The binding site on the cystatin domain of rat kininogen-1 posed a mixed chemical problem. Its helices, strands and loops set hydrophobic side chains among charged, mostly acidic ones, so an antibody had to cover nonpolar surface while leaving polar groups with partners or access to water.

Target sequence: CNDESLFQAVDTALKKYNAGLKSGNQFVLYQVTEGTKKDGSKTFYSFKYQIKEGNCSVQSGFAWQDCDFKDAEEAATGECTATLEKRRNNKFSIATQICNITPGK

Starting antibody Fv: VH: EVQLVESGGGLVQPGGSLRLSCAASGFSTRRQNGNWVRQAPGKGLEWVGQIKVRGRKSTTHYAESVKGRFTISRDDSKNSLYLQMNSLKTEDTAVYYCARENTIYPELFYWGQGTTVTVSS VL: DIVMTQTPLSLSVTPGQPASISCKSSQSIVNSFGKSRLNWVLQKPGQSPQRLIYEVSKRDSGVPDRFSGSGSGTDFTLKISRVEAEDVGVYYCMQNYKGYTFGQGTKLEIK

Modelled complex:
């Protein structure tokens, strides 16, 4: 699998997820647990990834890469599955994305 | 082919200093944590410390036996990890290994070949 | 500090027979996703360490399927279903939850 393209697909998915949050903190990527590439007339990346609540407000203007994780006991966690289509110029469009969030304590 | 190659080991007197390097080839170190692990003659593996990478930031952590004496740093432009060792003691005599783990892909993990440090009068 | 305790410290095994190595952590090594940060590392004679298993049971690329890991909580096991001559060396369990901590090592020999 192309690690840089997979990373860019994951980044796109997480940025879209964070952009949909109305309040609270951004989520930060923890690990990519599965990832596949399917080449055909179109190229698709399908992956599972784990996220943790970060310490930056969704209104902060920071990218998730610049946020630290919130304290482990307090941080919400998420397990996400996504499929993205690779477009021209290393850009992606999201075909599906589902995240299941477990609240912090 | 992925390789990690340590260098900088040698013979040094107690109280001296030595700087170890770990050069990576075949992969980028941007998203890689760095660890130093040592093995005294005839003994098991002992963790020395790590540099953890998170975004543009990094943090360092050390075993109590080396805290204050050893410093870990990295230079991604050279794909290198460093261990600065000061105030060396005879008990620091060991083979020193670097180990690198990817911050987000847990299956990506690499060991170096080791470099020998001998602290003796 | 997290202490990793291995038993036995030495094994002598007839080729083709199974081997089992136990590892116990002094405290939890479970991350926020319920995964134990437990690894098994082999150091063959005269070589650098190499990781065999990560996250309790996941084999690294190239590791034969006769190696398996299991466990939960603070108790973990490495099993070799049929020991071969190439399996000789020292086996370490290692946690990577807070820094690294290694067990004492288990020396595997062929008799």
């Amino acid at each position: 699998c192309n690690d840089e393209s997979l990373f860019q697909a994951v980044d796109t998915a997480l940025k879209k997820y964070n952009a949909g949050l109305k309040s609270g903190n951004q989520f930060v990527l923890y690990q990519v647990t599965e990832g596949t590439k399917k080449d055909g007339s179109k190229t698709f990346y399908s992956f599972k990834y784990q996220i943790k609540e970060g310490n930056c407000s969704v209104q902060s203007g920071f990218a998730w890469q610049d946020c630290d994780f919130k304290d482990a006991e307090e941080a919400a966690t998420g397990e996400c599955t996504a499929t993205l289509e690779k477009r021209r110029n290393n850009k992606f469009s999201i075909a599906t994305q589902i995240c299941n969030i477990t609240p912090g304590k | 082919e992925v390789q990690l190659v340590e260098s900088g080991g040698g013979l040094v007197q107690p109280g001296g200093s030595l700087r170890l390097s770990c050069a990576a080839s075949g992969f980028s170190t941007r998203r890689q944590n760095g660890n130093w692990v040592r093995q005294a003659p005839g003994k098991g593996l002992e963790w020395v410390g790590q540099i953890k990478v998170r975004g543009r930031k990094s943090t360092t952590h050390y075993a109590e036996s080396v805290k204050g004496r050893f410093t870990i740093s990295r230079d991604d432009s050279k794909n290198s990890l460093y261990l600065q060792m000061n105030s060396l003691k005879t008990e620091d005599t060991a083979v020193y290994y670097c180990a690198r783990e990817n911050t987000i892909y847990p299956e990506l993990f690499y060991w170096g070949q080791g470099t020998t440090v001998t602290v003796s009068s | 500090d997290i202490v990793m305790t291995q038993t036995p410290l030495s094994l002598s095994v007839t080729p083709g027979q199974p081997a089992s190595i136990s590892c116990k952590s002094s405290q939890s090594i479970v991350n926020s996703f319920g995964k134990s940060r437990l690894n098994w590392v082999l150091q063959k004679p005269g070589q650098s360490p190499q990781r065999l298993i990560y996250e309790v049971s996941k084999r690294d690329s190239g590791v034969p399927d006769r190696f398996s890991g299991s466990g939960s909580g603070t108790d973990f096991t490495l099993k070799i279903s049929r020991v071969e001559a190439e399996d000789v060396g020292v086996y370490y369990c290692m946690q990577n939850y807070k820094g690294y901590t290694f067990g004492q090592g288990t020396k595997l020999e062929i008799k």

Every structure and outcome described here was computed rather than measured. Numbering is sequential along each chain. Antibody residues are marked heavy or light, and unmarked residues belong to the target.

## Variant 1

Heavy Arg31Trp, heavy Arg54Phe and light Arg37His replaced three arginines. The first had paired with Glu4 and touched Phe7, the second had rested against Phe69, and the third had hydrogen-bonded to Tyr30. The combination was predicted to be deleterious, so the starting antibody remained the working design.

Both new heavy-chain rings reached Trp64, but light His37 only grazed Tyr30, and salt bridges to Glu4 and Asp66 disappeared. The added packing probably could not repay the lost polar interactions.

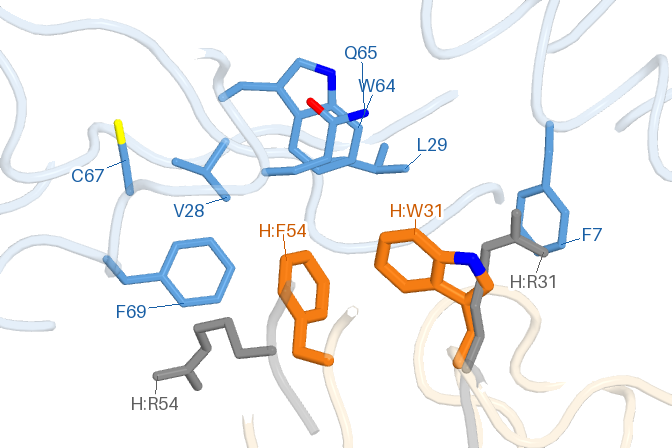
Heavy Arg54Phe and Arg31Trp near Phe7, Val28, Trp64 and Phe69, with old side chains gray, new ones orange and target residues blue. In every panel, a dashed line is a polar contact in that particular model; only those that persist from model to model count as bonds in the text.

## Variant 2

Heavy Tyr105Phe removed the hydroxyl from a ring lying against Leu6 and Val32. This edit was predicted to be slightly beneficial and entered the working design.

The phenylalanine kept both contacts and added Asp3 and Phe7, while heavy Leu108 also reached Asp3. Without its hydroxyl, the ring may have settled more easily into this largely nonpolar patch.

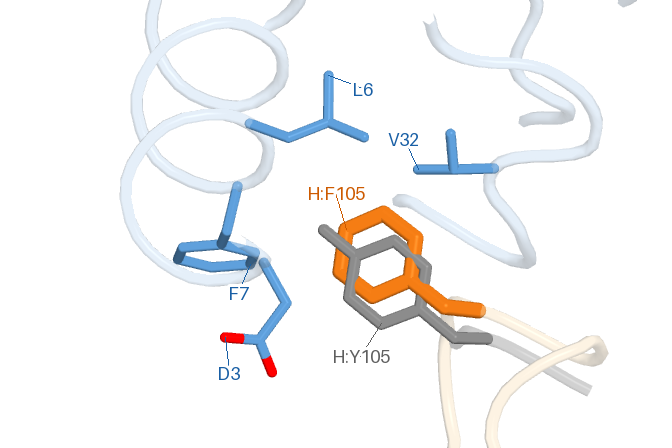
Heavy Tyr105Phe beside Asp3, Leu6, Phe7 and Val32.

## Variant 3

Heavy Arg54Tyr accompanied light Ser32Phe and light Phe33Ser. The arginine had touched Phe69 and hydrogen-bonded to the Cys67 backbone, the serine had bonded to Lys52, and the phenylalanine had covered Tyr30, Gln50, Lys52, Thr77 and Glu79. Predicted to be strongly deleterious, the set was discarded.

No reliable binding arrangement emerged, so new contacts could not be assigned. Losing the broad packing of light Phe33 was a plausible cause, though not an isolated one.

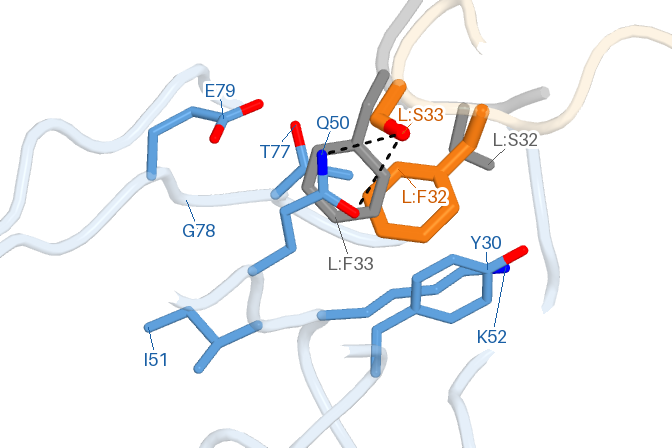
Light Phe33Ser and Ser32Phe with Tyr30, Gln50, Lys52, Thr77 and Glu79.

## Variant 4

Heavy Ile104Val shortened a residue that touched Phe7 and Leu29 and shared a backbone hydrogen bond with Val32. The edit was predicted to be beneficial and was carried forward.

Valine preserved all three interactions. Elsewhere, light Glu55 gained a hydrogen bond to Gln31, while heavy Arg30 lost a bridge to Glu4 and heavy Arg54 its bond to Cys67. The smaller side chain may have fitted more comfortably, but the contacts did not clearly explain the gain.

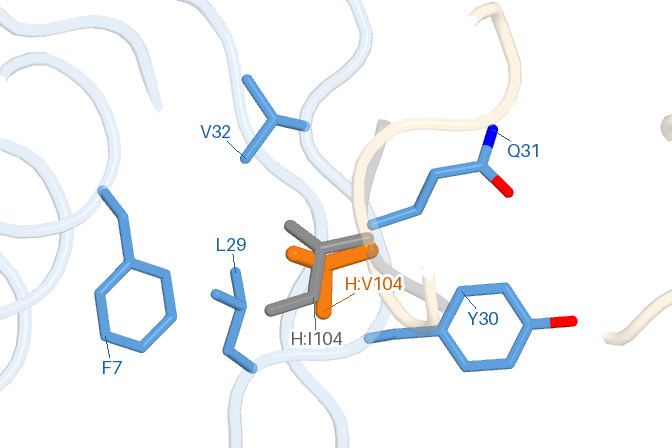
Heavy Ile104Val beside Phe7, Leu29 and Val32.

## Variant 5

Heavy Arg56His, heavy Phe105Tyr and light Phe33His came together. The arginine had no stable partner, the heavy-chain ring touched Leu6, Phe7 and Val32, and the light-chain ring covered the strands around Tyr30. This variant was predicted to be strongly deleterious and was dropped.

The complex could not be modelled with confidence. Because tyrosine at heavy 105 had earlier carried only a slight cost, suspicion fell on the histidines, particularly the smaller, more polar ring at light 33.

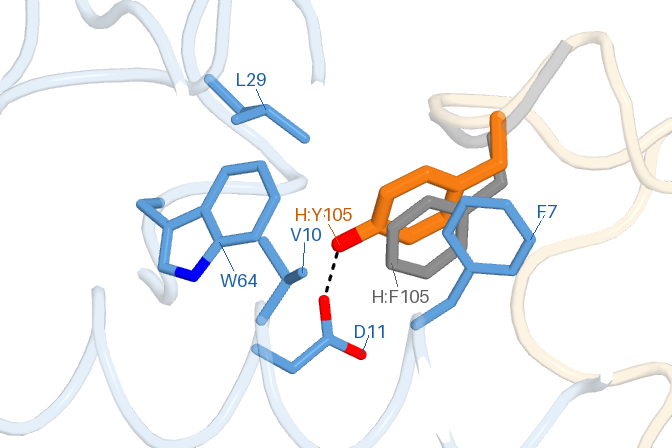
Heavy Phe105Tyr near Phe7, Val10, Asp11, Leu29 and Trp64, with the old binder superimposed on the new pose.

## Variant 6

Light Tyr97Leu altered a residue with no persistent target contact. The change was predicted to be neutral, leaving the working design as it was.

Leucine found no partner either. Despite small packing gains elsewhere, this position seemed to contribute little to the interface.

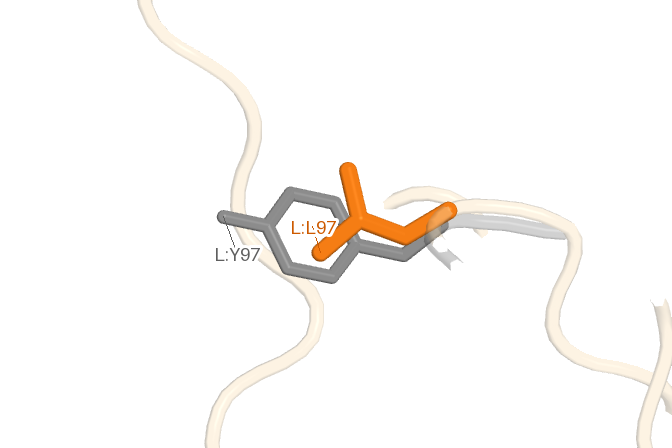
Light Tyr97Leu, with no target residue close enough to draw.

## Variant 7

Heavy Phe105Tyr was combined with heavy Pro106Thr and light Asn31Met. The phenylalanine had contacted Leu6, Phe7 and Val32, the proline had leaned on Gln31, and the asparagine had brushed Tyr30. Together the edits were predicted to be deleterious, and none was kept.

Tyrosine hydrogen-bonded to the Phe7 backbone, threonine bonded to Gln31, and methionine lay against Tyr30, but heavy Lys57 lost its bridge to Asp68. New hydrogen bonds must pay for displacing water, and removing proline may also have loosened the loop.

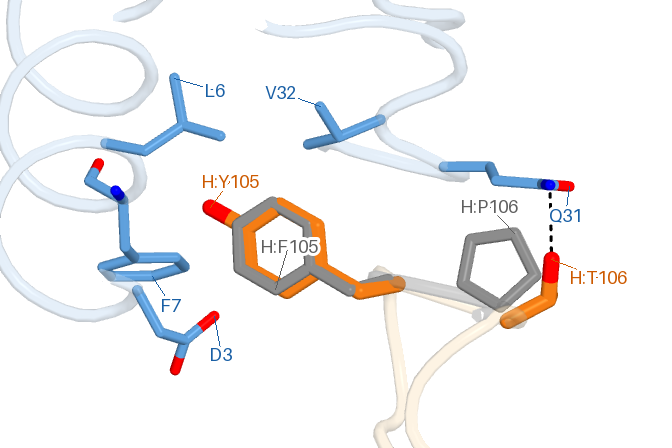
Heavy Phe105Tyr and Pro106Thr with Asp3, Leu6, Phe7, Gln31 and Val32.

## Variant 8

Heavy Lys57Arg exchanged the cation paired with Asp68. It was predicted to be neutral, and lysine stayed.

Arginine maintained the salt bridge and added a hydrogen bond to the Asp66 backbone. Either positive side chain apparently served this acidic stretch.

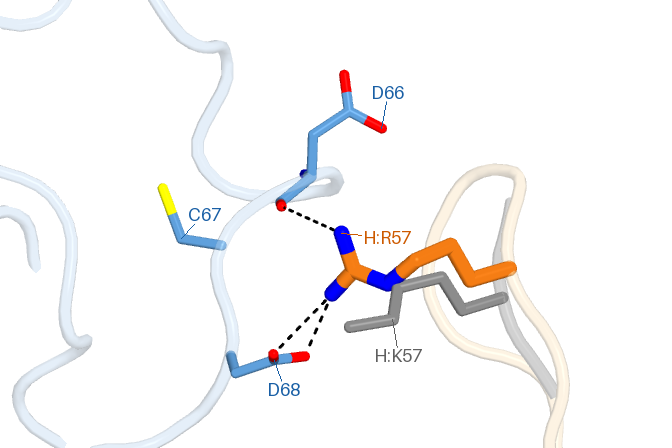
Heavy Lys57Arg beside Asp66, Cys67 and Asp68.

## Variant 9

Heavy Ser58Pro, heavy Leu108Lys and light Tyr100Leu changed three residues, of which only the leucine had a steady contact, with Asp3. The set was predicted to be neutral and was not adopted.

The lysine formed a salt bridge with Asp3, while the other two positions stayed unengaged. Heavy Lys57 lost its bridge to Asp68, so gains and losses may have cancelled.

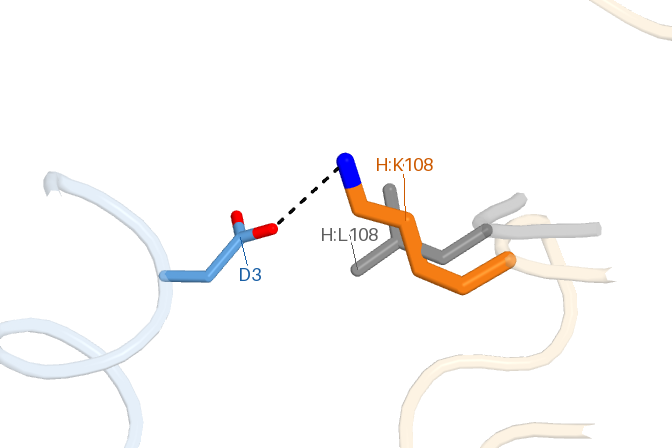
Heavy Leu108Lys beside Asp3.

## Variant 10

Heavy Asn102His, heavy Leu108Asp and light Ser32Asp replaced an unengaged asparagine, the leucine touching Asp3 and the serine bonded to Lys52. Predicted to be slightly beneficial, this variant became the working design.

Light Asp32 formed a salt bridge with Lys52, heavy His102 skimmed Phe7, and heavy Asp108 had no lasting contact. Heavy Arg30 also regained Glu4. Better charge pairing may have helped, although no single edit could be credited.

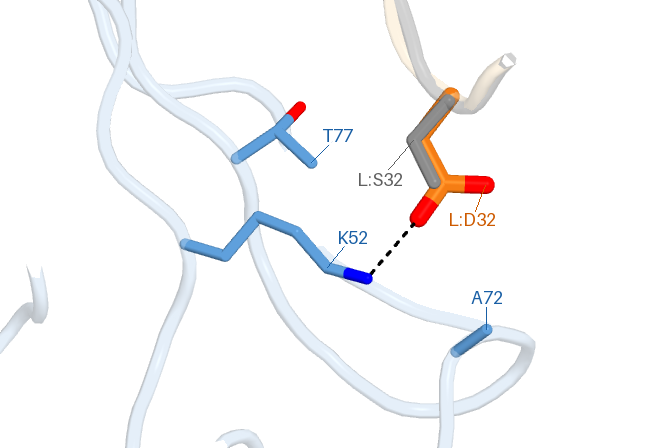
Light Ser32Asp near Lys52, Ala72 and Thr77.

## Variant 11

Heavy Gly55Thr added a side chain where glycine had made a backbone hydrogen bond with Gln65. The effect was predicted to be neutral, and glycine was retained.

Threonine lost that bond and made only glancing contacts. Heavy Arg54 took over the Asp68 bridge from heavy Lys57, suggesting that this loop could compensate by trading partners.

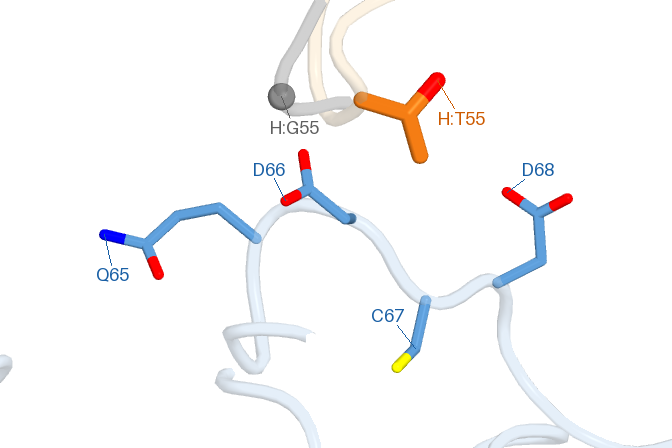
Heavy Gly55Thr alongside Gln65, Asp66, Cys67 and Asp68.

## Variant 12

Heavy Arg31Tyr, heavy Phe105Leu and light Lys58Asn were tested together. The arginine had engaged Glu4 and Phe7, the phenylalanine had touched Leu6, Phe7 and Val32, and the lysine had just reached Thr33. The result was predicted to be strongly deleterious, so the working design stood.

Tyrosine kept Phe7, but both bridges to Glu4 vanished. Leucine touched only Asp3 and Val32, and asparagine had no stable partner. Weakening charge pairing and packing on the same helix probably accounted for much of the decline.

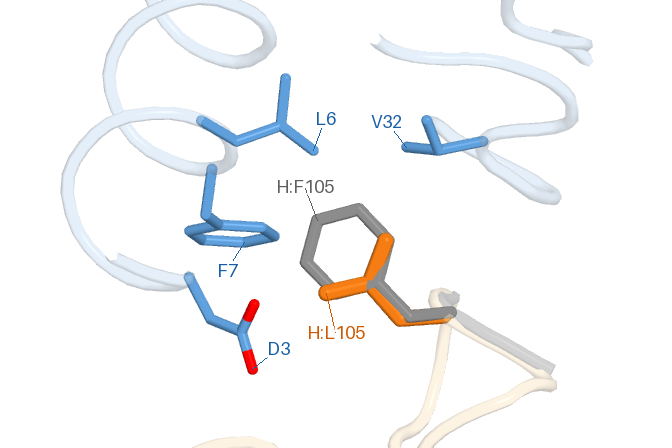
Heavy Phe105Leu with Asp3, Leu6, Phe7 and Val32.

## Variant 13

Light Phe33Leu alone replaced the ring spanning Tyr30, Gln50, Lys52, Thr77 and Glu79. It was predicted to be deleterious and was set aside.

Leucine no longer reached Lys52 or Glu79, and several polar contacts shifted elsewhere. Hydrophobicity alone seemed insufficient: a broad, flat ring probably covered these strands better.

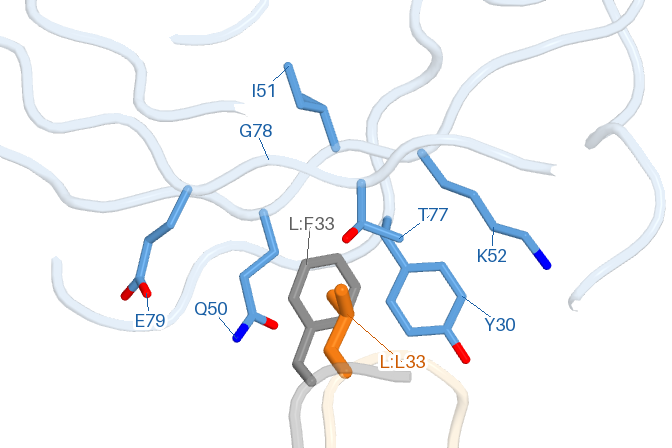
Light Phe33Leu among Tyr30, Gln50, Lys52, Thr77 and Glu79.

## Variant 14

Heavy Asp108Lys, light Asn31Asp and light Asp32Ser redistributed charge. The first position had lacked a partner, the second had touched and hydrogen-bonded to Tyr30, and the third had paired with Lys52. The combination was predicted to be slightly beneficial and was kept.

Heavy Lys108 rested against Asp3, light Asp31 preserved the Tyr30 interactions, and light Ser32 again hydrogen-bonded to Lys52. Light Lys35 gained bonds to Gln31 and Gln50. These bonds and a cation near Asp3 may have outweighed the lost salt bridge, but the contributions were not separated.

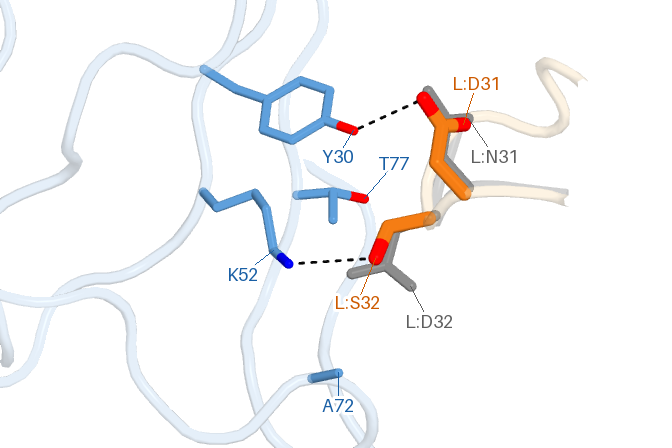
Light Asp32Ser and Asn31Asp near Tyr30, Lys52, Ala72 and Thr77.

## The design and its target

Variant 14 was the best overall, predicted to be far better than the start. It carried heavy Asn102His, heavy Ile104Val, heavy Tyr105Phe, heavy Leu108Lys and light Asn31Asp.

Final sequences: VH: EVQLVESGGGLVQPGGSLRLSCAASGFSTRRQNGNWVRQAPGKGLEWVGQIKVRGRKSTTHYAESVKGRFTISRDDSKNSLYLQMNSLKTEDTAVYYCAREHTVFPEKFYWGQGTTVTVSS VL: DIVMTQTPLSLSVTPGQPASISCKSSQSIVDSFGKSRLNWVLQKPGQSPQRLIYEVSKRDSGVPDRFSGSGSGTDFTLKISRVEAEDVGVYYCMQNYKGYTFGQGTKLEIK

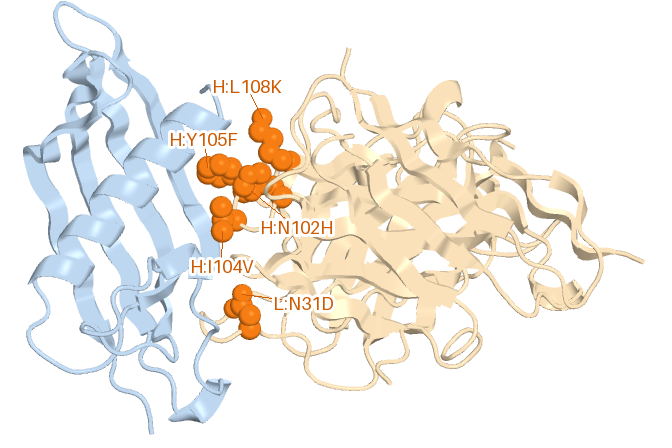
The final complex, with the target pale blue, the binder pale orange and side chains that differ from the start as orange spheres.

The predictions favored two nonpolar anchors. One was heavy Val104 and heavy Phe105 against Leu6, Phe7, Leu29 and Val32, secured by a backbone hydrogen bond and flanked by heavy Pro106. The other was light Phe33 across the strands around Tyr30.

Around these, they favored cations at heavy 30 and 31 facing Glu4, and at heavy 54, 56 and 57 facing Asp66 and Asp68. Polar side chains at light 31, 32, 35, 37 and 55 supplied hydrogen bonds, while heavy 108 tolerated several chemistries.

The predictions argued against shrinking either phenylalanine, making it more polar, or trading interface arginines for aromatic rings, although much of that evidence came from combined edits. Extra hydrogen bonds alone did not ensure a predicted gain.